Substitutions in a minibinder against Tlp

The target is the small, acid-soluble spore protein Tlp from Bacillales.

Target sequence: MPNPDNRSDNAEKLQEMVQNTVDNFNEAKERAELSNEKDRAAIEAKNQRRLESIDSLKSEIKDES

Starting binder: SSKYLLKPEEIPEESDGRRRKFRVYASENSEEPVAYIEIFLKKSGNYLAVGADVFGDAGPVHPPIRDKDIDKAIEKTLEKLEEFLQ

Structure prediction before any mutation:
Amino acid sequence: MPNPDNRSDNAEKLQEMVQNTVDNFNEAKERAELSNEKDRAAIEAKNQRRLESIDSLKSEIKDES
Amino acid sequence: SSKYLLKPEEIPEESDGRRRKFRVYASENSEEPVAYIEIFLKKSGNYLAVGADVFGDAGPVHPPIRDKDIDKAIEKTLEKLEEFLQ
């Protein structure tokens, strides 16, 4: 059998990034709830970008699995 | 030149032909990175570039960049990081 394809562990690394991004999303959400309206809006905008990142990374994990 | 002169420096011990990782510095004289870029060679043959900052909630803070040309993937990722490091 050929050696394991190193690209098969791309999915594992990408999954680690997803988990880290989810954790960051939750921590930022808590900060947003303690923030004034202007700061909360900025945090929520960044969290929206995190959601888009999570969504895209999950799609990439599927492609690389 | 640009407002930020972001300089990527490859990390050889964390890179090979299929996955490459870079430290990103705010200037040539910076002692500490402000971000990382990780490049994945996809099964499709395209590159996936993931930019992550190192401040506060360290990690990915924007959707990854896709490109057939690795240099363009890096350039686009640096542009996104520059936007968010203001």

Every structure and binding effect described here is computed, not measured.

The first mutant, D57N, outperforms the starting design in silico and becomes the incumbent, the design on which further substitutions are made. Binder loop residue Asp57 forms salt bridges with target Arg31 and Arg50 but lies near the like-charged Glu27. Asn57 gives up those bridges, keeps a backbone hydrogen bond to target Asn24 and rests against Asn20, while binder Phe55 also engages Asn24. Relief of charge repulsion may explain the gain.

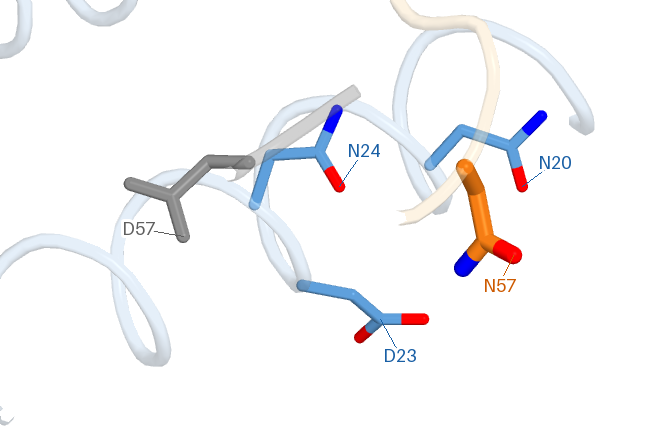
D57N, with the old side chain gray, the new one orange, and target Asn20, Asp23 and Asn24 blue. Only one of the repeated predictions is pictured each time, with dashes for its possible hydrogen bonds; the text follows the consensus of the predictions, so the two can differ.

P60A scores far below the incumbent. In the same binder loop, Pro60 lies against target Met17 and Leu57 and makes backbone hydrogen bonds to Thr21 and Ser53. Ala60 holds no lasting contact, and binder Phe55 loses packing too, suggesting that proline helps organize this version of the loop.

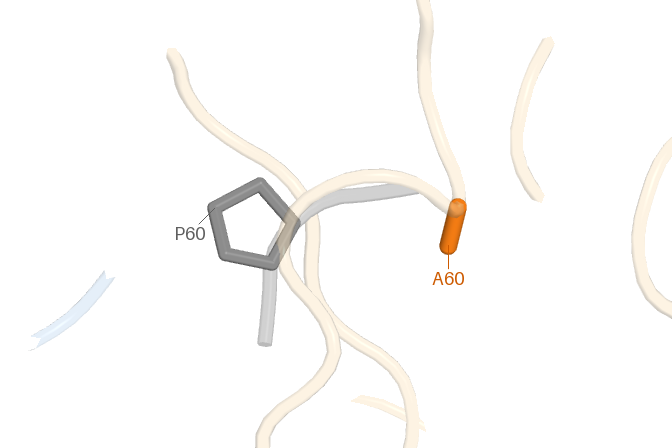
P60A, with no target residue near enough to draw.

With R19N, predicted binding is weaker. Arg19, on the binder's second strand, pairs with target Asp9 and leans on Lys13. Asn19 still meets Lys13 and hydrogen-bonds to it, but that apparently does not repay the lost salt bridge.

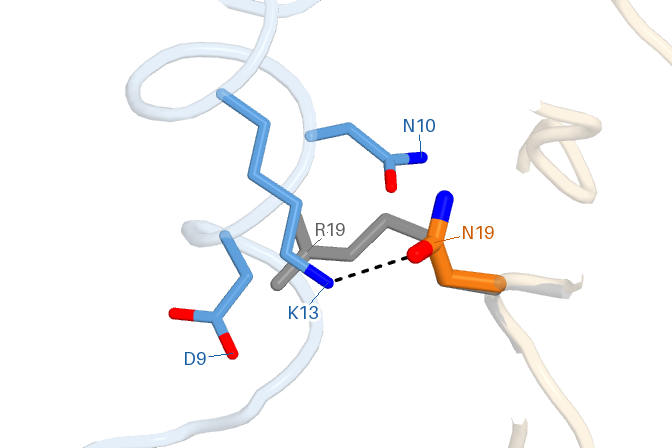
R19N beside target Asp9, Asn10 and Lys13.

R19K/F40Y/P64A/F84A greatly underperforms in silico. In the incumbent, these positions reach along the target from Asp9 and Met17 to Arg49 and Leu57. The mutant cannot be placed reliably on the target, so its contacts offer no explanation.

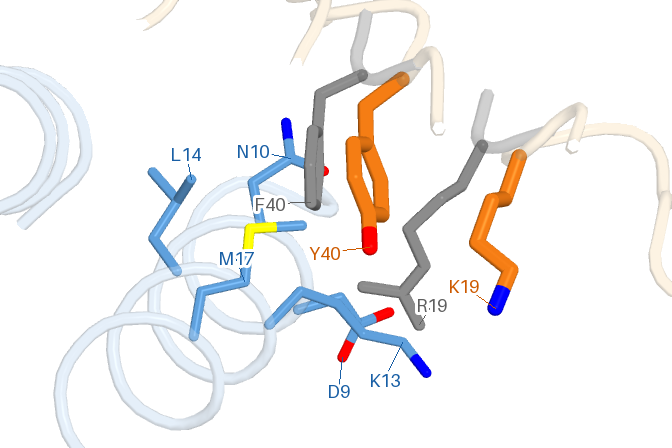
F40Y and R19K with target Asp9, Asn10, Lys13, Leu14 and Met17.

L48W is expected to hurt considerably. Leu48, on the binder's fourth strand, fits against target Leu14 and Glu60. Trp48 keeps Leu14 and trades Glu60 for Glu64, while binder Phe40 loses target Leu14 and binder Arg19 loses target Lys13. The bulky indole probably crowds the patch.

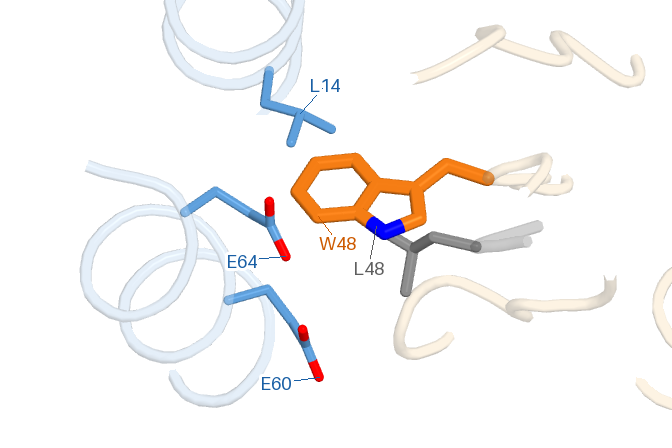
L48W among target Leu14, Glu60 and Glu64.

G59R is expected to be a much weaker binder. Binder loop residue Gly59 only grazes target Met17, Asn20, Thr21 and Asn24. Arg59 hydrogen-bonds to Asn24, but binder Phe55 loses its hold there, and binder Asp53 loses its salt bridge to target Arg50. The loop may need glycine's small size or backbone freedom.

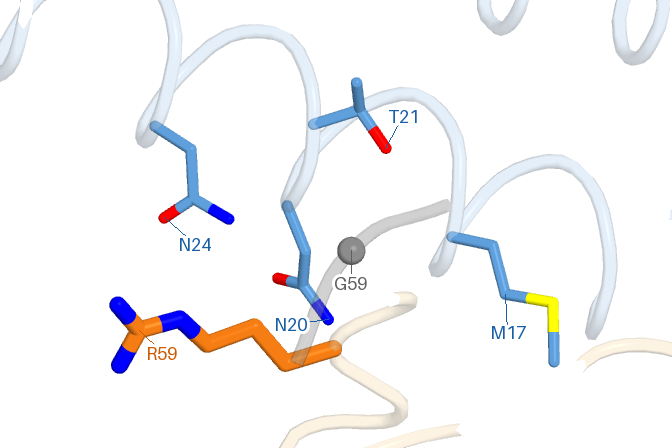
G59R near target Met17, Asn20, Thr21 and Asn24.

For R19A/F40N/D53T/H62Y, predicted binding is far weaker. The substitutions remove the charges that pair with target Asp9 and Arg50, along with the ring covering target Leu14 and Met17. No dependable bound arrangement emerges, and the loss cannot be assigned to one change.

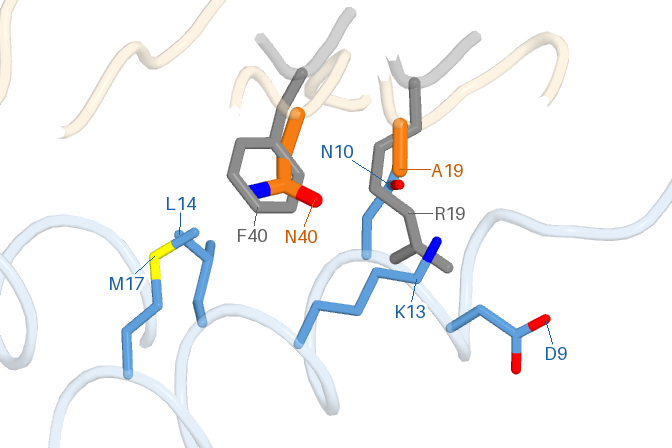
F40N and R19A with target Asp9, Asn10, Lys13, Leu14 and Met17.

R19K/K42R/L48F/F55H scores far below the incumbent. There, binder Lys42 pairs with target Glu60, and binder Phe55 spreads over target Asn24, Glu27, Ala28 and Arg31. Although the substitutions look conservative, the mutant's placement is too uncertain to show which matters.

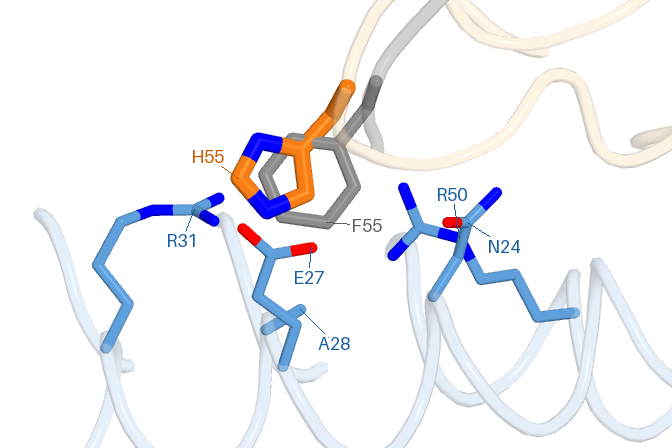
F55H with target Asn24, Glu27, Ala28, Arg31 and Arg50.

A58D underperforms in silico. Binder loop residue Ala58 makes a backbone hydrogen bond to target Asn20, whereas Asp58 finds no stable partner. Binder Asp53 and Phe55 also let go of target Arg50 and Asn24, respectively, so the added charge may unsettle the loop.

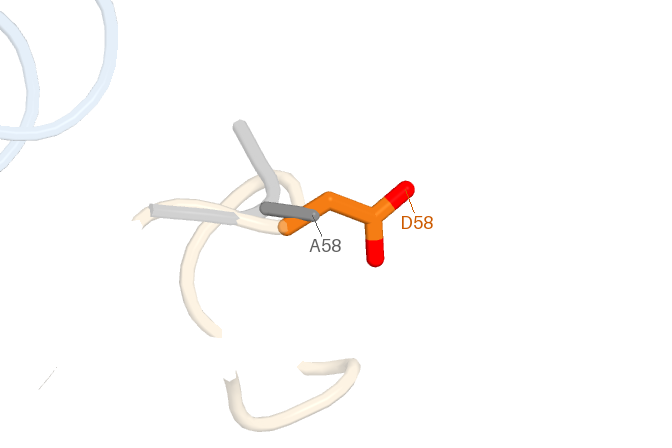
A58D, with no target residue within drawing distance.

R19N/F55E/P60V/P63F is expected to be a weaker binder. The binder shifts: its Glu55 and Val60 make backbone hydrogen bonds to target Lys46 and Arg50, replacing contacts around Asn24 and Thr21. Binder Asn19 lacks the bridge to target Asp9, and Phe63 lacks proline's packing against target Glu52 and Ser56. The individual effects cannot be separated here.

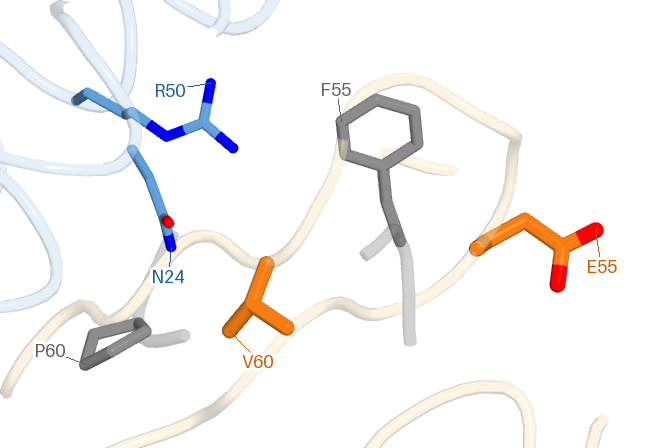
F55E and P60V with target Asn24 and Arg50.

H62Q is expected to hurt. This binder loop position keeps its backbone hydrogen bond to target Ser53, and glutamine adds a hydrogen bond to Arg49. However, binder Phe55 loses target Ala28 and Arg31, and binder Pro64 loses target Leu57. The lost packing plausibly outweighs the polar gain.

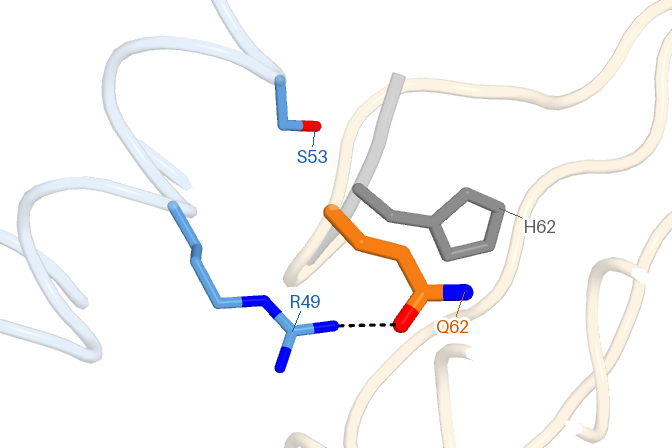
H62Q beside target Arg49 and Ser53.

F40L scores above the incumbent and replaces it. On the binder's third strand, Leu40 retains phenylalanine's contacts with target Asn10, Lys13 and Leu14 but not Met17. Binder Glu38 now reaches Met17 and forms a salt bridge with Lys13, while binder Arg19 hydrogen-bonds to the backbone of target Asp9. The smaller hydrophobic side chain may let its neighbors settle closer.

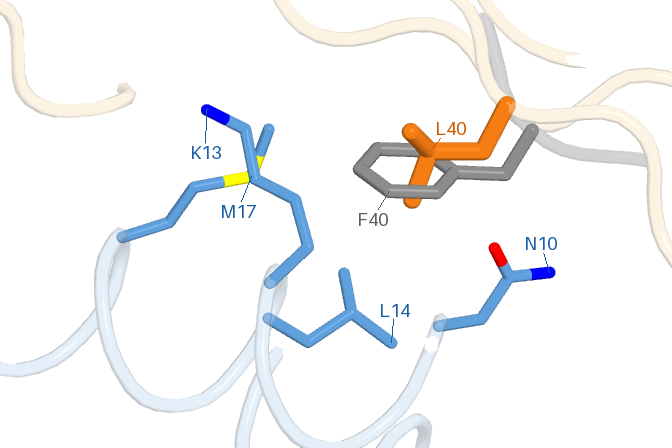
F40L against target Asn10, Lys13, Leu14 and Met17.

With G59S, predicted binding is much weaker. Ser59 merely brushes target Arg50, away from glycine's place near Asn20 and Thr21. Binder Pro60 and His62 lose their backbone hydrogen bonds to target Thr21 and Ser53, respectively. Even a small side chain seems to disrupt this loop.

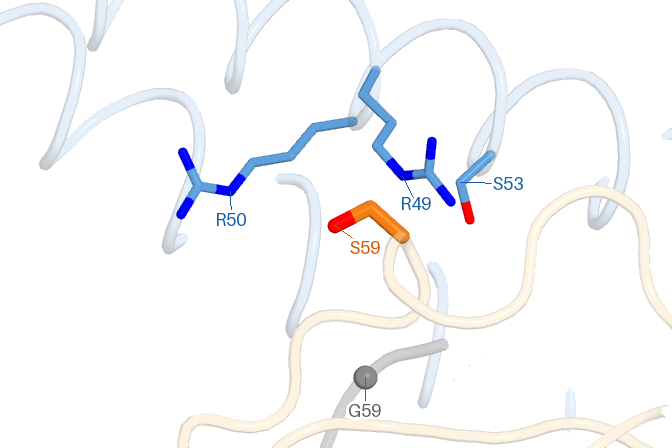
G59S with target Arg49, Arg50 and Ser53.

D53E/P60A/K76L/F84W outperforms the incumbent in silico, and all four substitutions are carried forward. The longer Glu53 keeps the binder loop's salt bridge to target Arg50 and adds a hydrogen bond to Asn24. On the binder helix, Trp84 keeps phenylalanine's contacts with target Lys46 and Arg49, extends to Arg50 and gains a backbone hydrogen bond to Lys46. Position 76 has no persistent target contact before or after.

Binder Ala60 loses proline's packing but this time retains the backbone hydrogen bond to target Thr21. Since P60A alone scores very poorly in an earlier background, the other changes may accommodate it or outweigh its cost. No single substitution can take the credit.

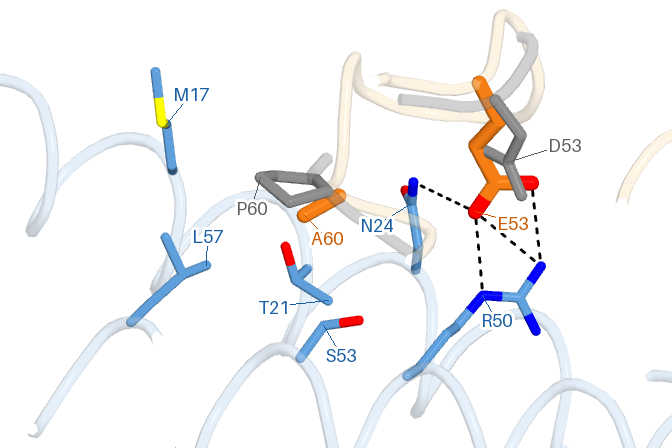
P60A and D53E with target Met17, Thr21, Asn24, Arg50, Ser53 and Leu57.

L48F/A58I/P63A/E83Y is expected to be a far weaker binder than the new incumbent. Binder Ala63 loses proline's packing against target Glu52 and Ser56. Yet Phe48 adds target Leu57, Ile58 makes a backbone hydrogen bond to target Asn20, and Tyr83 settles on target Arg49. The contacts do not explain so large a drop.

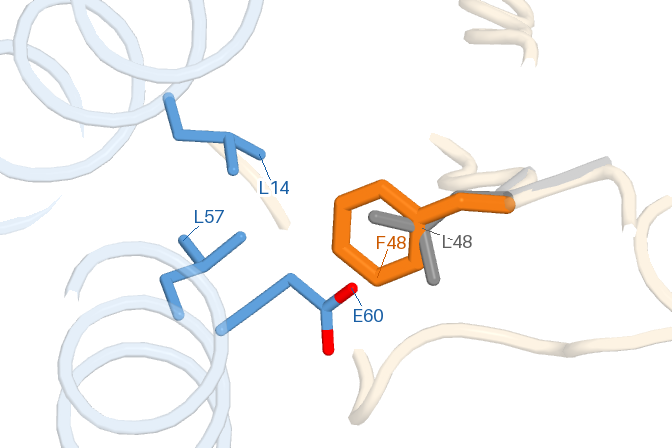
L48F among target Leu14, Leu57 and Glu60.

L41R/L48F/F55W/G59P underperforms by a wide margin in silico. The binder moves, its strand residue 41 loses the backbone hydrogen bond to target Asn10, and Trp55 leaves the target patch that phenylalanine covers. Binder Pro59 gains a backbone hydrogen bond to target Asn24, and Phe48 again reaches target Leu57, apparently too little to compensate.

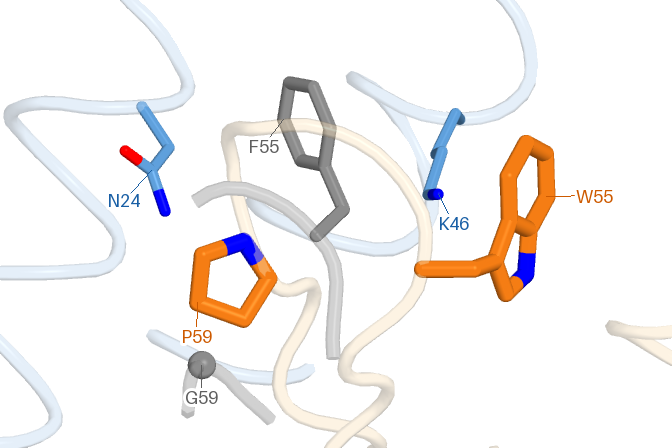
F55W and G59P with target Asn24 and Lys46.

A60F scores far below the incumbent. Binder Phe60 gives up alanine's backbone hydrogen bond to target Thr21 and only skims Arg50 and Ser53, while binder Phe55 loses its backbone bond to target Asn24. The ring is probably too large for this loop position.

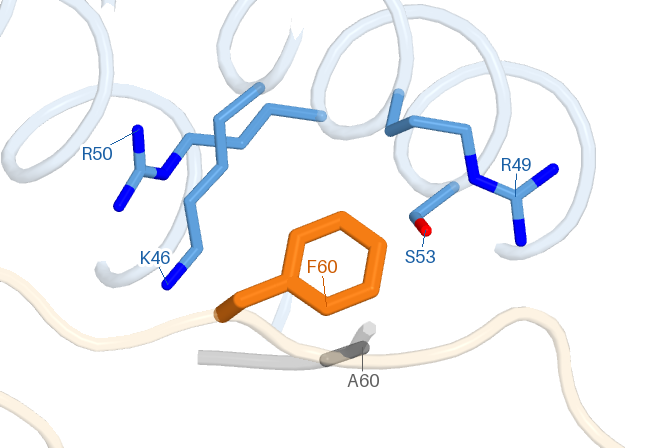
A60F near target Lys46, Arg49, Arg50 and Ser53.

The best design overall is F40L/D53E/D57N/P60A/K76L/F84W. Its predicted binding is far stronger than that of the starting design, and its interface is modelled with confidence.

Final binder: SSKYLLKPEEIPEESDGRRRKFRVYASENSEEPVAYIEILLKKSGNYLAVGAEVFGNAGAVHPPIRDKDIDKAIELTLEKLEEWLQ

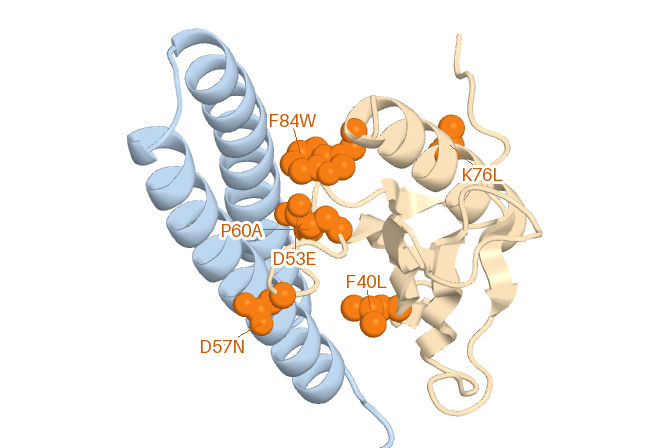
The final complex, with the target pale blue, the binder pale orange and the substituted side chains as orange spheres.

Against this largely helical target site, the predictions favor moderate hydrophobic side chains on the binder's strands, flanked by complementary charges. Binder Leu40 and Leu48 cover target Leu14, and Val50 meets target Met17. Around them, binder Arg19 reaches target Asp9, Glu38 pairs with target Lys13, and Lys42 and Arg66 face the target's acidic stretch from Glu60 to Glu64.

In the binder loop, they favor neutral Asn57, Phe55 lying across target Asn24 to Arg31, and an acid at position 53 for target Arg50. Backbone hydrogen bonds to target Thr21, Asn24 and Ser53 anchor the loop, with binder Pro63 and Pro64 packing around target Ser56. On the binder helix, an aromatic residue at 84 covers target Lys46 and Arg49, although tryptophan is supported only as part of a combination.

The predictions also favor keeping glycine at binder position 59 and a compact residue at 60, where alanine's effect depends on context. They argue against aromatic bulk at 48 or 60, aspartate at 57 or 58, and new polar contacts that come at the expense of the loop's existing fit.